Client: The target is a phosphoesterase from a Nitrospinota bacterium, with this sequence: MKLGLISDSHDRIPLVEKAVEIFNGANLDAVLHCGDFVSPFSMLPFQRLQTPFYAVFGNNDGEKAGLSKLFKENGWVLNDRPWTLELDGKRIAMLHEPTRMDEIIMKGGLDLIVFGHTHDKYFQRSGETLVVNPGEACGWVKGAASISIVDLEKSENTFINL

The starting nanobody, numbered sequentially along its chain, is: QVQLQESGGGLVQAGGSLRLSCAASGSSFRLLSVDWDRQAPGKQRELVATISDRLPPIYADSVKGRFTISRDNAKNTVYLQMNSLKPEDTAVYYCNAAVSLTEYYNKVYWGQGTQVTVSS

The predicted pose of the binder on its target:
């Protein structure tokens, strides 16, 4: 299973557009967004995404009704964090803030934890679980915009600059 | 490529101590995290302890207070100090390492395991 990971896009529409183009070229099973989109309008580029799309709210996502309506209209799935989902037998926890990470890791039974909020690229393995932050898609806080692709079968992660 | 070499297993009496080592070698890599897992006969593999760059060490409840994980960055080696060993600690112990091979590429490598046997 290969997943596209994006977080903290903060209304940076041109970089979201670039991310969607890269994801569509990568033969992915799904794309996950770990929050801080900010406006519903910034999500319109995902209408061209060729995979299922799953997301969680971040702390800067104040337009909740507008975001929820847009996701529903496009057949995308949006939940509050933390959210555990199953895709083809793989168990995935989507967070925004990395709070209680040690409790989530020690419970076990997860193939992947994806989070955002810190704007830092991150990769770790704990037990059978990969833990990934794709960095910020907006590029404003740390000065470098990124997304990532994770291969759960190979236990590999690749960061891609936007 | 990265290779992991486990050592320090063996036979010990209950109440004794062992120190496991996991040495990582290869060209152009940085250790991000190392786990010690264990598997007893007929049981599922379980996480014992983990150490990383970003989080405090994490321990399974069954070993907390008895086991200590540590790392020597100069040697790219991670240790598991196992004190007050019990017969239920008998298992094959595996190290697994997450590494950065380049600034942009991460991969996990697996050890072959080392046997720990605790006699009563």
């Amino acid at each position: 299973m290969k997943l596209g990971l994006i977080s903290d896009s903060h209304d940076r529409i041109p970089l979201v557009e670039k991310a969607v183009e890269i994801f569509n070229g990568a033969n992915l099973d799904a794309v996950l967004h770990c929050g801080d989109f900010v406006s519903p309008f910034s999500m319109l580029p995902f209408q061209r995404l060729q995979t299922p799309f799953y997301a969680v709210f971040g702390n800067n996502d104040g337009e909740k009704a507008g975001l929820s309506k847009l996701f529903k209209e496009n057949g995308w799935v949006l939940n509050d964090r933390p959210w555990t989902l199953e895709l083809d037998g793989k168990r995935i926890a989507m967070l925004h803030e990395p709070t209680r990470m040690d409790e989530i890791i020690m419970k076990g039974g997860l193939d992947l934890i994806v989070f955002g909020h810190t704007h830092d690229k991150y990769f770790q393995r704990s037990g059978e679980t990969l833990v990934v932050n794709p960095g910020e898609a907006c590029g404003w806080v740390k000065g470098a915009a990124s997304i990532s692709i994770v291969d759960l079968e190979k236990s590999e992660n690749t960061f891609i600059n936007l | 490529q990265v290779q992991l070499q486990e050592s320090g297993g063996g036979l010990v009496q209950a109440g004794g101590s062992l120190r496991l080592s996991c040495a990582a070698s290869g060209s152009s890599f940085r250790l991000l995290s190392v786990d010690w897992d264990r598997q007893a006969p007929g049981k599922q593999r379980e996480l014992v302890a983990t150490i990383s760059d970003r989080l405090p060490p994490i321990y399974a409840d069954s070993v907390k207070g008895r086991f200590t994980i540590s790392r020597d960055n100069a040697k790219n080696t991670v240790y598991l100090q196992m004190n007050s060993l019990k017969p239920e600690d008998t298992a094959v112990y595996y190290c697994n390492a997450a590494v950065s091979l380049t600034e942009y590429y991460n991969k996990v490598y697996w050890g072959q395991g080392t046997q720990v046997t605790v006699s009563s």

Consultant: Every structure and binding outcome here is a prediction from modelled complexes, not a measurement.

Client: What does p.Leu32Arg do in the nanobody's CDR1?

Consultant: It underperforms the starting design, our reference, by a wide margin in silico. Leu32 rests against target Phe123, whereas the mutant has no reliable pose. A long, charged side chain probably suits that aromatic surface poorly.

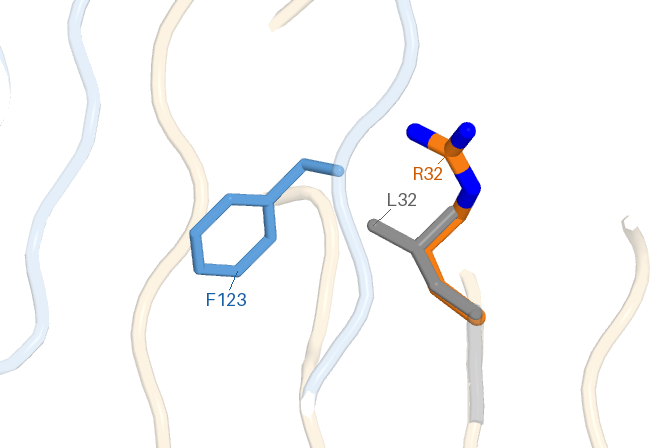
p.Leu32Arg overlaid on the reference pose near target Phe123, with the old side chain gray, the new one orange and target residues blue. Dashes in these pictures mark polar contacts in a single prediction; the discussion ignores those that don't recur across predictions.

Client: How about p.Arg54Leu in CDR2 with p.Asn106Gln in CDR3?

Consultant: The pair roughly matches the reference in silico and is not kept. Leucine, like arginine, lies against target Tyr122. Glutamine preserves the hydrogen bonds to target Asn157 and the packing on Phe123, and also reaches Phe159, without evident gain.

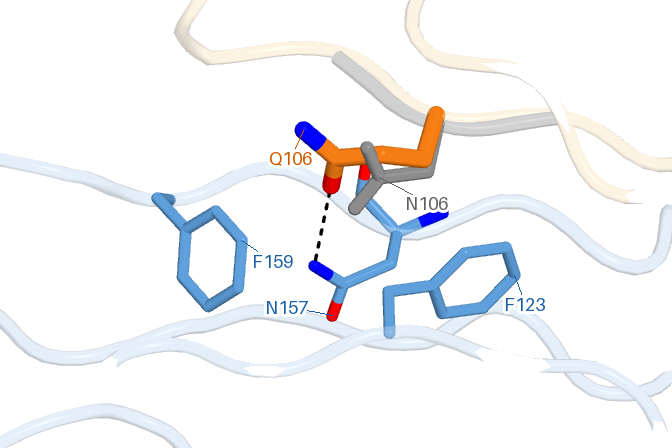
p.Asn106Gln with target Phe123, Asn157 and Phe159.

Client: And p.Ile58Asn in CDR2 with p.Tyr104Met in CDR3?

Consultant: This design underperforms badly in silico. Ile58 covers Asp102 and Met106 on a target helix, while Tyr104 hydrogen-bonds to target Phe159 and Asn161. The mutant cannot be placed with confidence, and either substitution could be responsible.

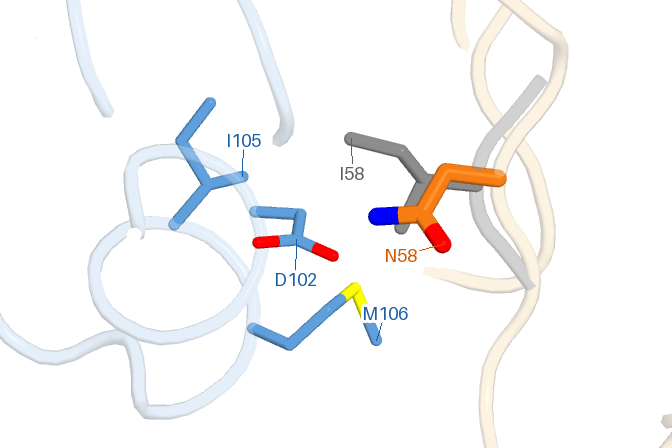
p.Ile58Asn overlaid on the reference pose near target Asp102, Ile105 and Met106.

Client: What about p.Arg54Tyr alone?

Consultant: In silico it ties with the reference, which stays. Tyrosine leans on target Tyr122 as arginine does, suggesting that this contact needs no positive charge.

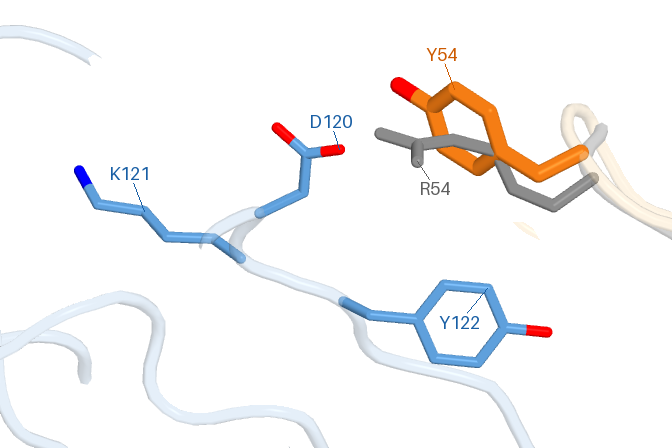
p.Arg54Tyr with target Asp120, Lys121 and Tyr122.

Client: Suppose p.Leu32Arg is paired with p.Tyr104Phe?

Consultant: The design underperforms severely in silico, with no dependable pose. Phenylalanine lacks the hydroxyl of Tyr104, which sits by target Asn161, but Arg32 alone is already this damaging, so we learn little about that hydroxyl.

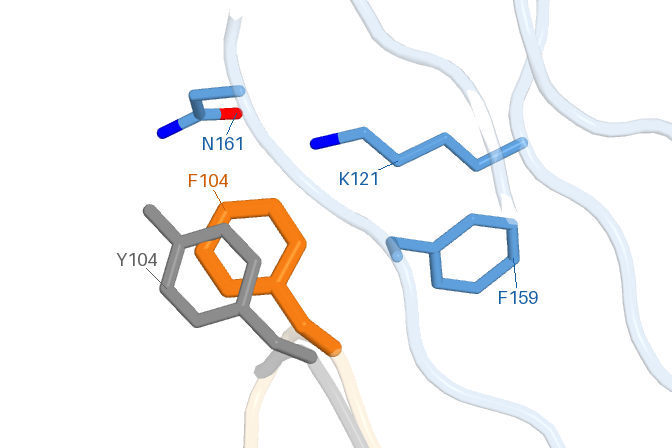
p.Tyr104Phe overlaid on the reference pose near target Lys121, Phe159 and Asn161.

Client: How do p.Ser33Pro in CDR1 and p.Leu55Ile in CDR2 fare?

Consultant: They underperform heavily in silico. Ser33 touches target Gln124 and hydrogen-bonds to the Arg125 backbone, while Leu55 only grazes Tyr122 and Gln124. No convincing pose remains. Proline cannot donate a hydrogen bond, making it the likelier culprit, though the two are not separated.

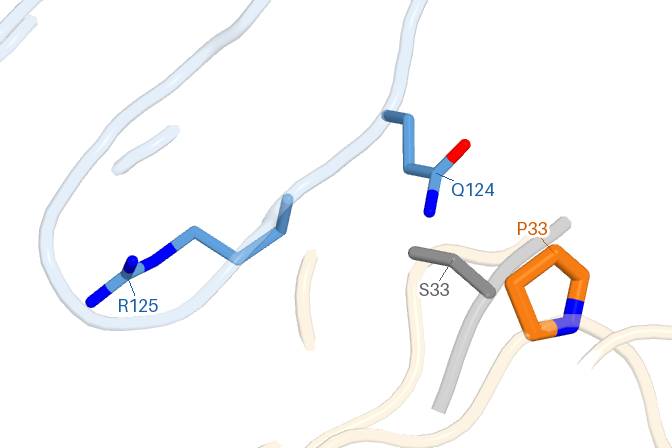
p.Ser33Pro with target Gln124 and Arg125.

Client: And p.Arg54Leu with p.Asn106Tyr?

Consultant: Here the design underperforms greatly in silico, and its placement is uncertain. Since Leu54 is tolerated alongside Gln106, suspicion falls on tyrosine. Its ring may not fit where the amide sits between target Phe123 and Asn157.

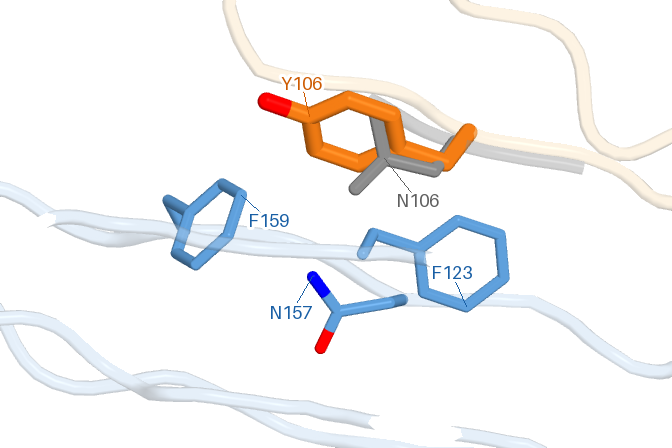
p.Asn106Tyr overlaid on the reference pose near target Phe123, Asn157 and Phe159.

Client: What happens with p.Ser52Arg and p.Arg54Leu, both in CDR2?

Consultant: This design outperforms the reference in silico and replaces it, carrying both mutations forward. Ser52 hydrogen-bonds to target Gln124; arginine instead packs against it and reaches Asp102 to form a salt bridge. Leu54 has no consistent contact here. The new charge pair is the plausible explanation, although it is not tested alone.

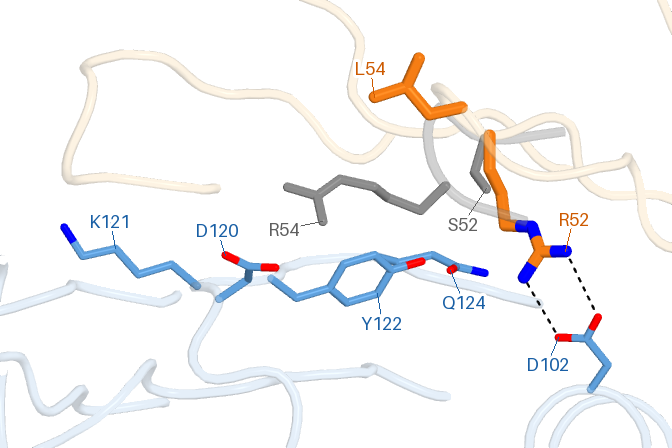
p.Ser52Arg and p.Arg54Leu with target Asp102, Asp120, Lys121, Tyr122 and Gln124.

Client: What about p.Arg52Tyr with p.Asn106Ile?

Consultant: In silico the pair underperforms by a long way, yielding no trustworthy pose. Tyrosine cannot form the salt bridge to target Asp102, and isoleucine has no polar group to offer Asn157. Both losses may matter.

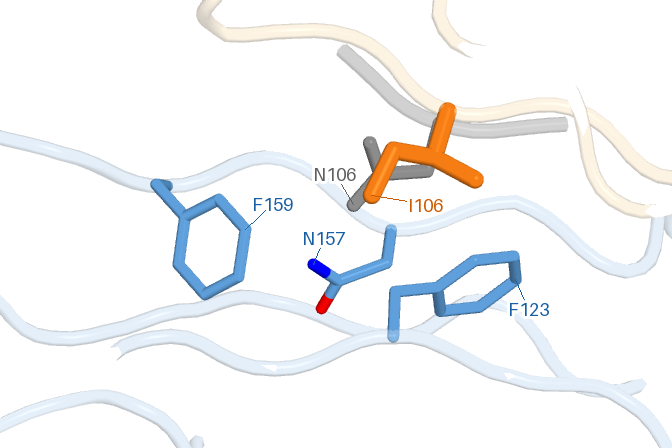
p.Asn106Ile overlaid on the reference pose near target Phe123, Asn157 and Phe159.

Client: And p.Tyr104Ala with p.Asn106Asp?

Consultant: They underperform sharply in silico. Both original residues pair backbone to backbone with the target strand bearing Asn157 and Phe159, and the mutant has no credible pose. Alanine removes a packing ring and aspartate turns an amide into a charge, so either might unsettle that pairing.

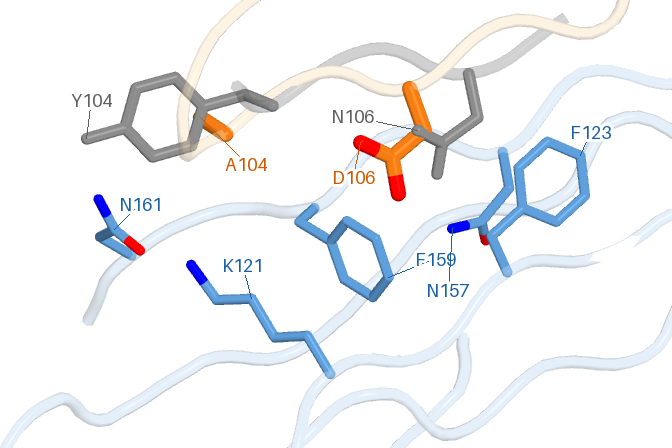
p.Asn106Asp and p.Tyr104Ala with target Lys121, Phe123, Asn157, Phe159 and Asn161.

Client: How does p.Tyr105Lys in CDR3 do?

Consultant: It is level with the reference in silico and is not adopted. Tyrosine's packing and hydrogen bond with target Glu156 give way to a salt bridge, and binder Asn96 gains a hydrogen bond to target Arg125. The exchange appears even.

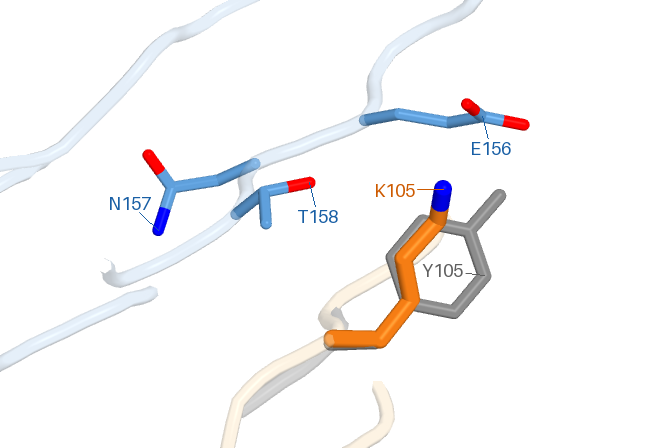
p.Tyr105Lys with target Glu156, Asn157 and Thr158.

Client: What about p.Asn96Pro, at the base of CDR3?

Consultant: The mutation outperforms the reference in silico and is carried forward. Asparagine hardly reaches target Arg125, whereas proline packs against it. That closer fit, or perhaps a stiffer loop base, could explain the gain.

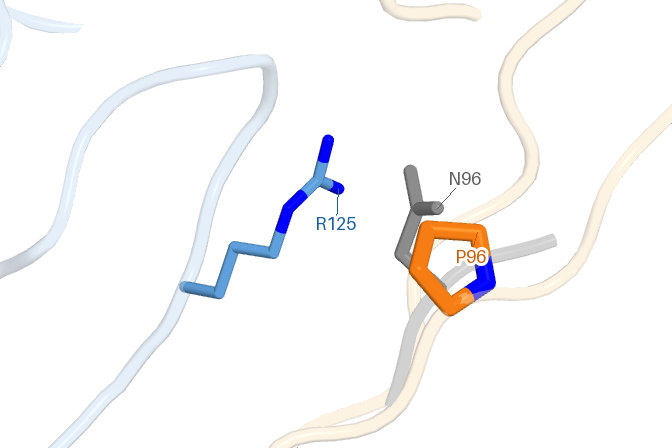
p.Asn96Pro with target Arg125.

Client: And p.Arg52Tyr with p.Tyr104Asn?

Consultant: This one underperforms in silico. Tyr52 still touches target Gln124, but the Asp102 salt bridge is gone. Asn104 keeps its contacts with target Phe159 and trades Asn161 for a hydrogen bond to Lys121. Binder Thr50 gains contact with target Ser126, apparently too little to compensate.

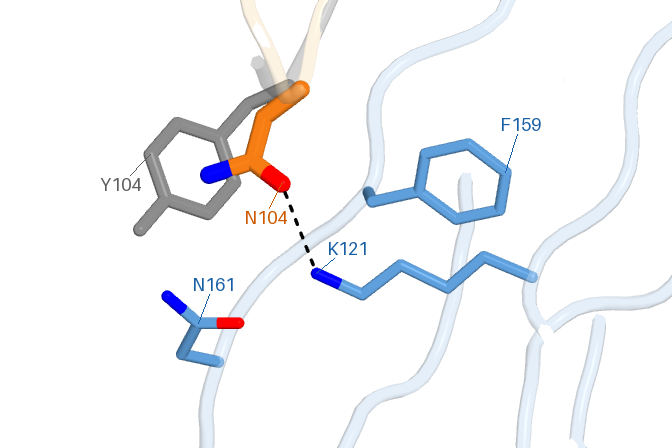
p.Tyr104Asn with target Lys121, Phe159 and Asn161.

Client: What do p.Ala98Thr and p.Tyr105Arg do in CDR3?

Consultant: Together they underperform in silico. Threonine keeps alanine's packing on target Phe123 and Gln124 and adds a hydrogen bond to the Arg125 backbone, while Arg105 forms a salt bridge with Glu156. However, binder Leu32 leaves Phe123, and binder Ser33 and Asn106 each lose a hydrogen bond. The larger residue at 98 may be crowding its neighbours.

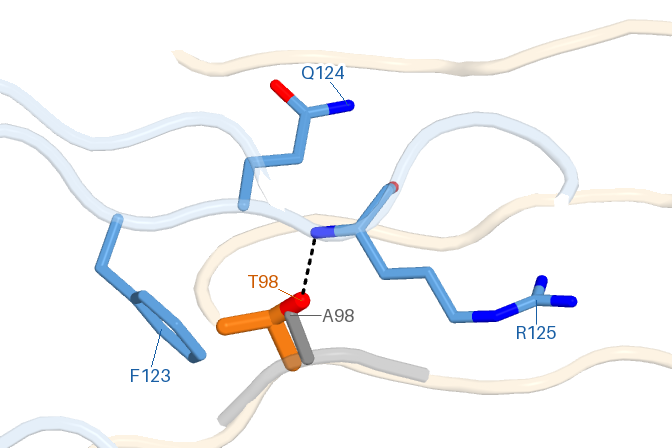
p.Ala98Thr with target Phe123, Gln124 and Arg125.

Client: How about p.Leu55Phe with p.Ser100Ala in CDR3?

Consultant: The design outperforms the reference in silico, and both mutations are kept. Leucine merely brushes target Tyr122, but phenylalanine nestles among Pro98, Met101, Phe115 and Tyr122. Hydrogen bonds also appear from binder Thr50 to target Ser126 and from the binder's Asp53 backbone to Tyr122. Position 100 makes no lasting contact either way, so filling that hydrophobic patch is the likelier cause.

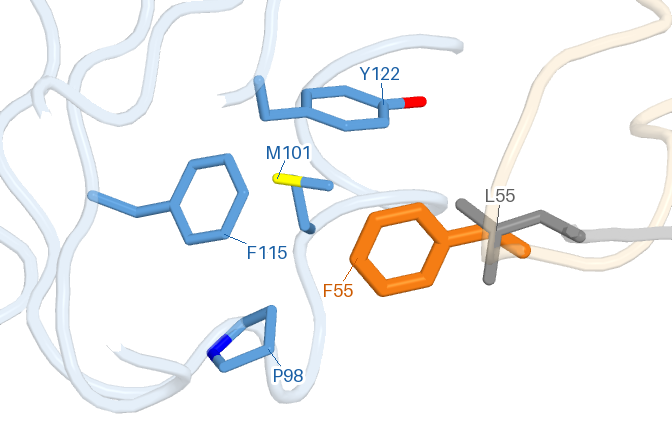
p.Leu55Phe with target Pro98, Met101, Phe115 and Tyr122.

Client: And p.Pro96Glu with p.Tyr104His?

Consultant: They perform on a par with the reference in silico and are not retained. Glutamate only skims target Arg125, and binder Asp35 and Asp37 lose their salt bridges to it. Histidine keeps just the backbone bond to target Phe159. The contacts do not explain why these losses cost so little.

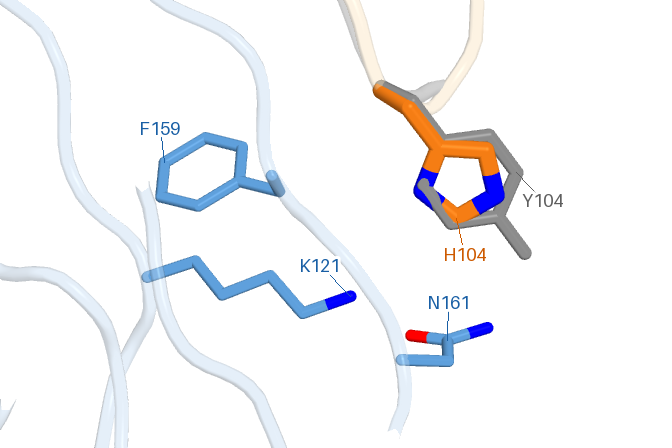
p.Tyr104His with target Lys121, Phe159 and Asn161.

Client: What about p.Phe55Leu with p.Ala98Val?

Consultant: That combination underperforms markedly in silico. Leucine retains only target Tyr122 from the hydrophobic patch. Valine adds contact with target Arg125, but binder Leu32 loses its packing, and binder Ser33 and Thr50 lose hydrogen bonds. The echo of Thr98 suggests crowding again, though its share of the damage is unknown.

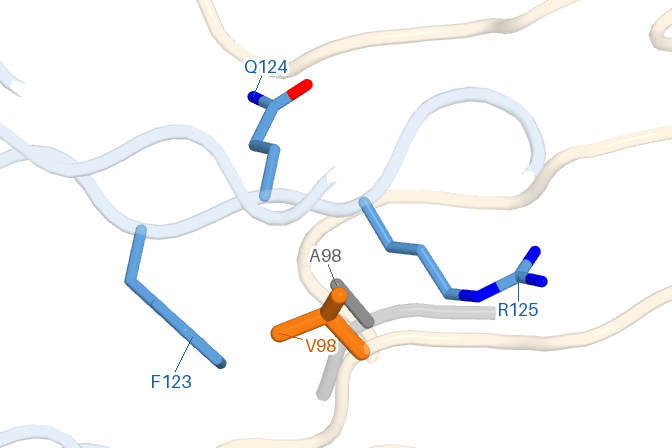
p.Ala98Val with target Phe123, Gln124 and Arg125.

Client: Which design is best overall?

Consultant: The one carrying p.Ser52Arg, p.Arg54Leu, p.Leu55Phe, p.Asn96Pro and p.Ser100Ala. It far outperforms the start in silico, with a confidently predicted interface. Its sequence is: QVQLQESGGGLVQAGGSLRLSCAASGSSFRLLSVDWDRQAPGKQRELVATIRDLFPPIYADSVKGRFTISRDNAKNTVYLQMNSLKPEDTAVYYCPAAVALTEYYNKVYWGQGTQVTVSS

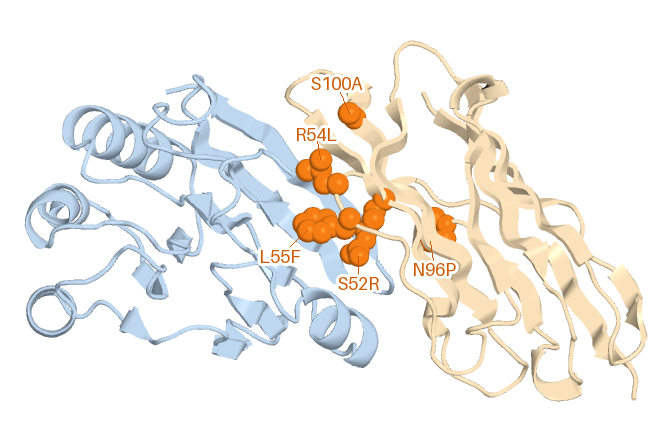
The whole final complex, with the target pale blue, the binder pale orange and side chains that differ from the start as orange spheres.

Client: So what does this target want from a binder?

Consultant: The predictions favor a binder that engages two strands and a helix. Along the target's Tyr122 to Ser126 strand, they favor hydrophobic Leu32 against Phe123, Ser33 as a hydrogen-bond partner, small Ala98, and Pro96 against Arg125. On the strand from Ser155 to Asn161, binder residues 104, 106 and 108 make backbone hydrogen bonds, with an amide side chain preferred at 106. Toward the helix, the favored set is positive Arg52 for target Asp102, aromatic Phe55 for the patch around Met101, and hydrophobic Ile58 over Met106. Binder positions 54 and 105 look more permissive.

The clearest thing to avoid is arginine at 32. Proline at 33, tyrosine at 52, branched residues at 98, and tyrosine, isoleucine or aspartate at 106 also look unfavorable, though that evidence comes only from paired mutations.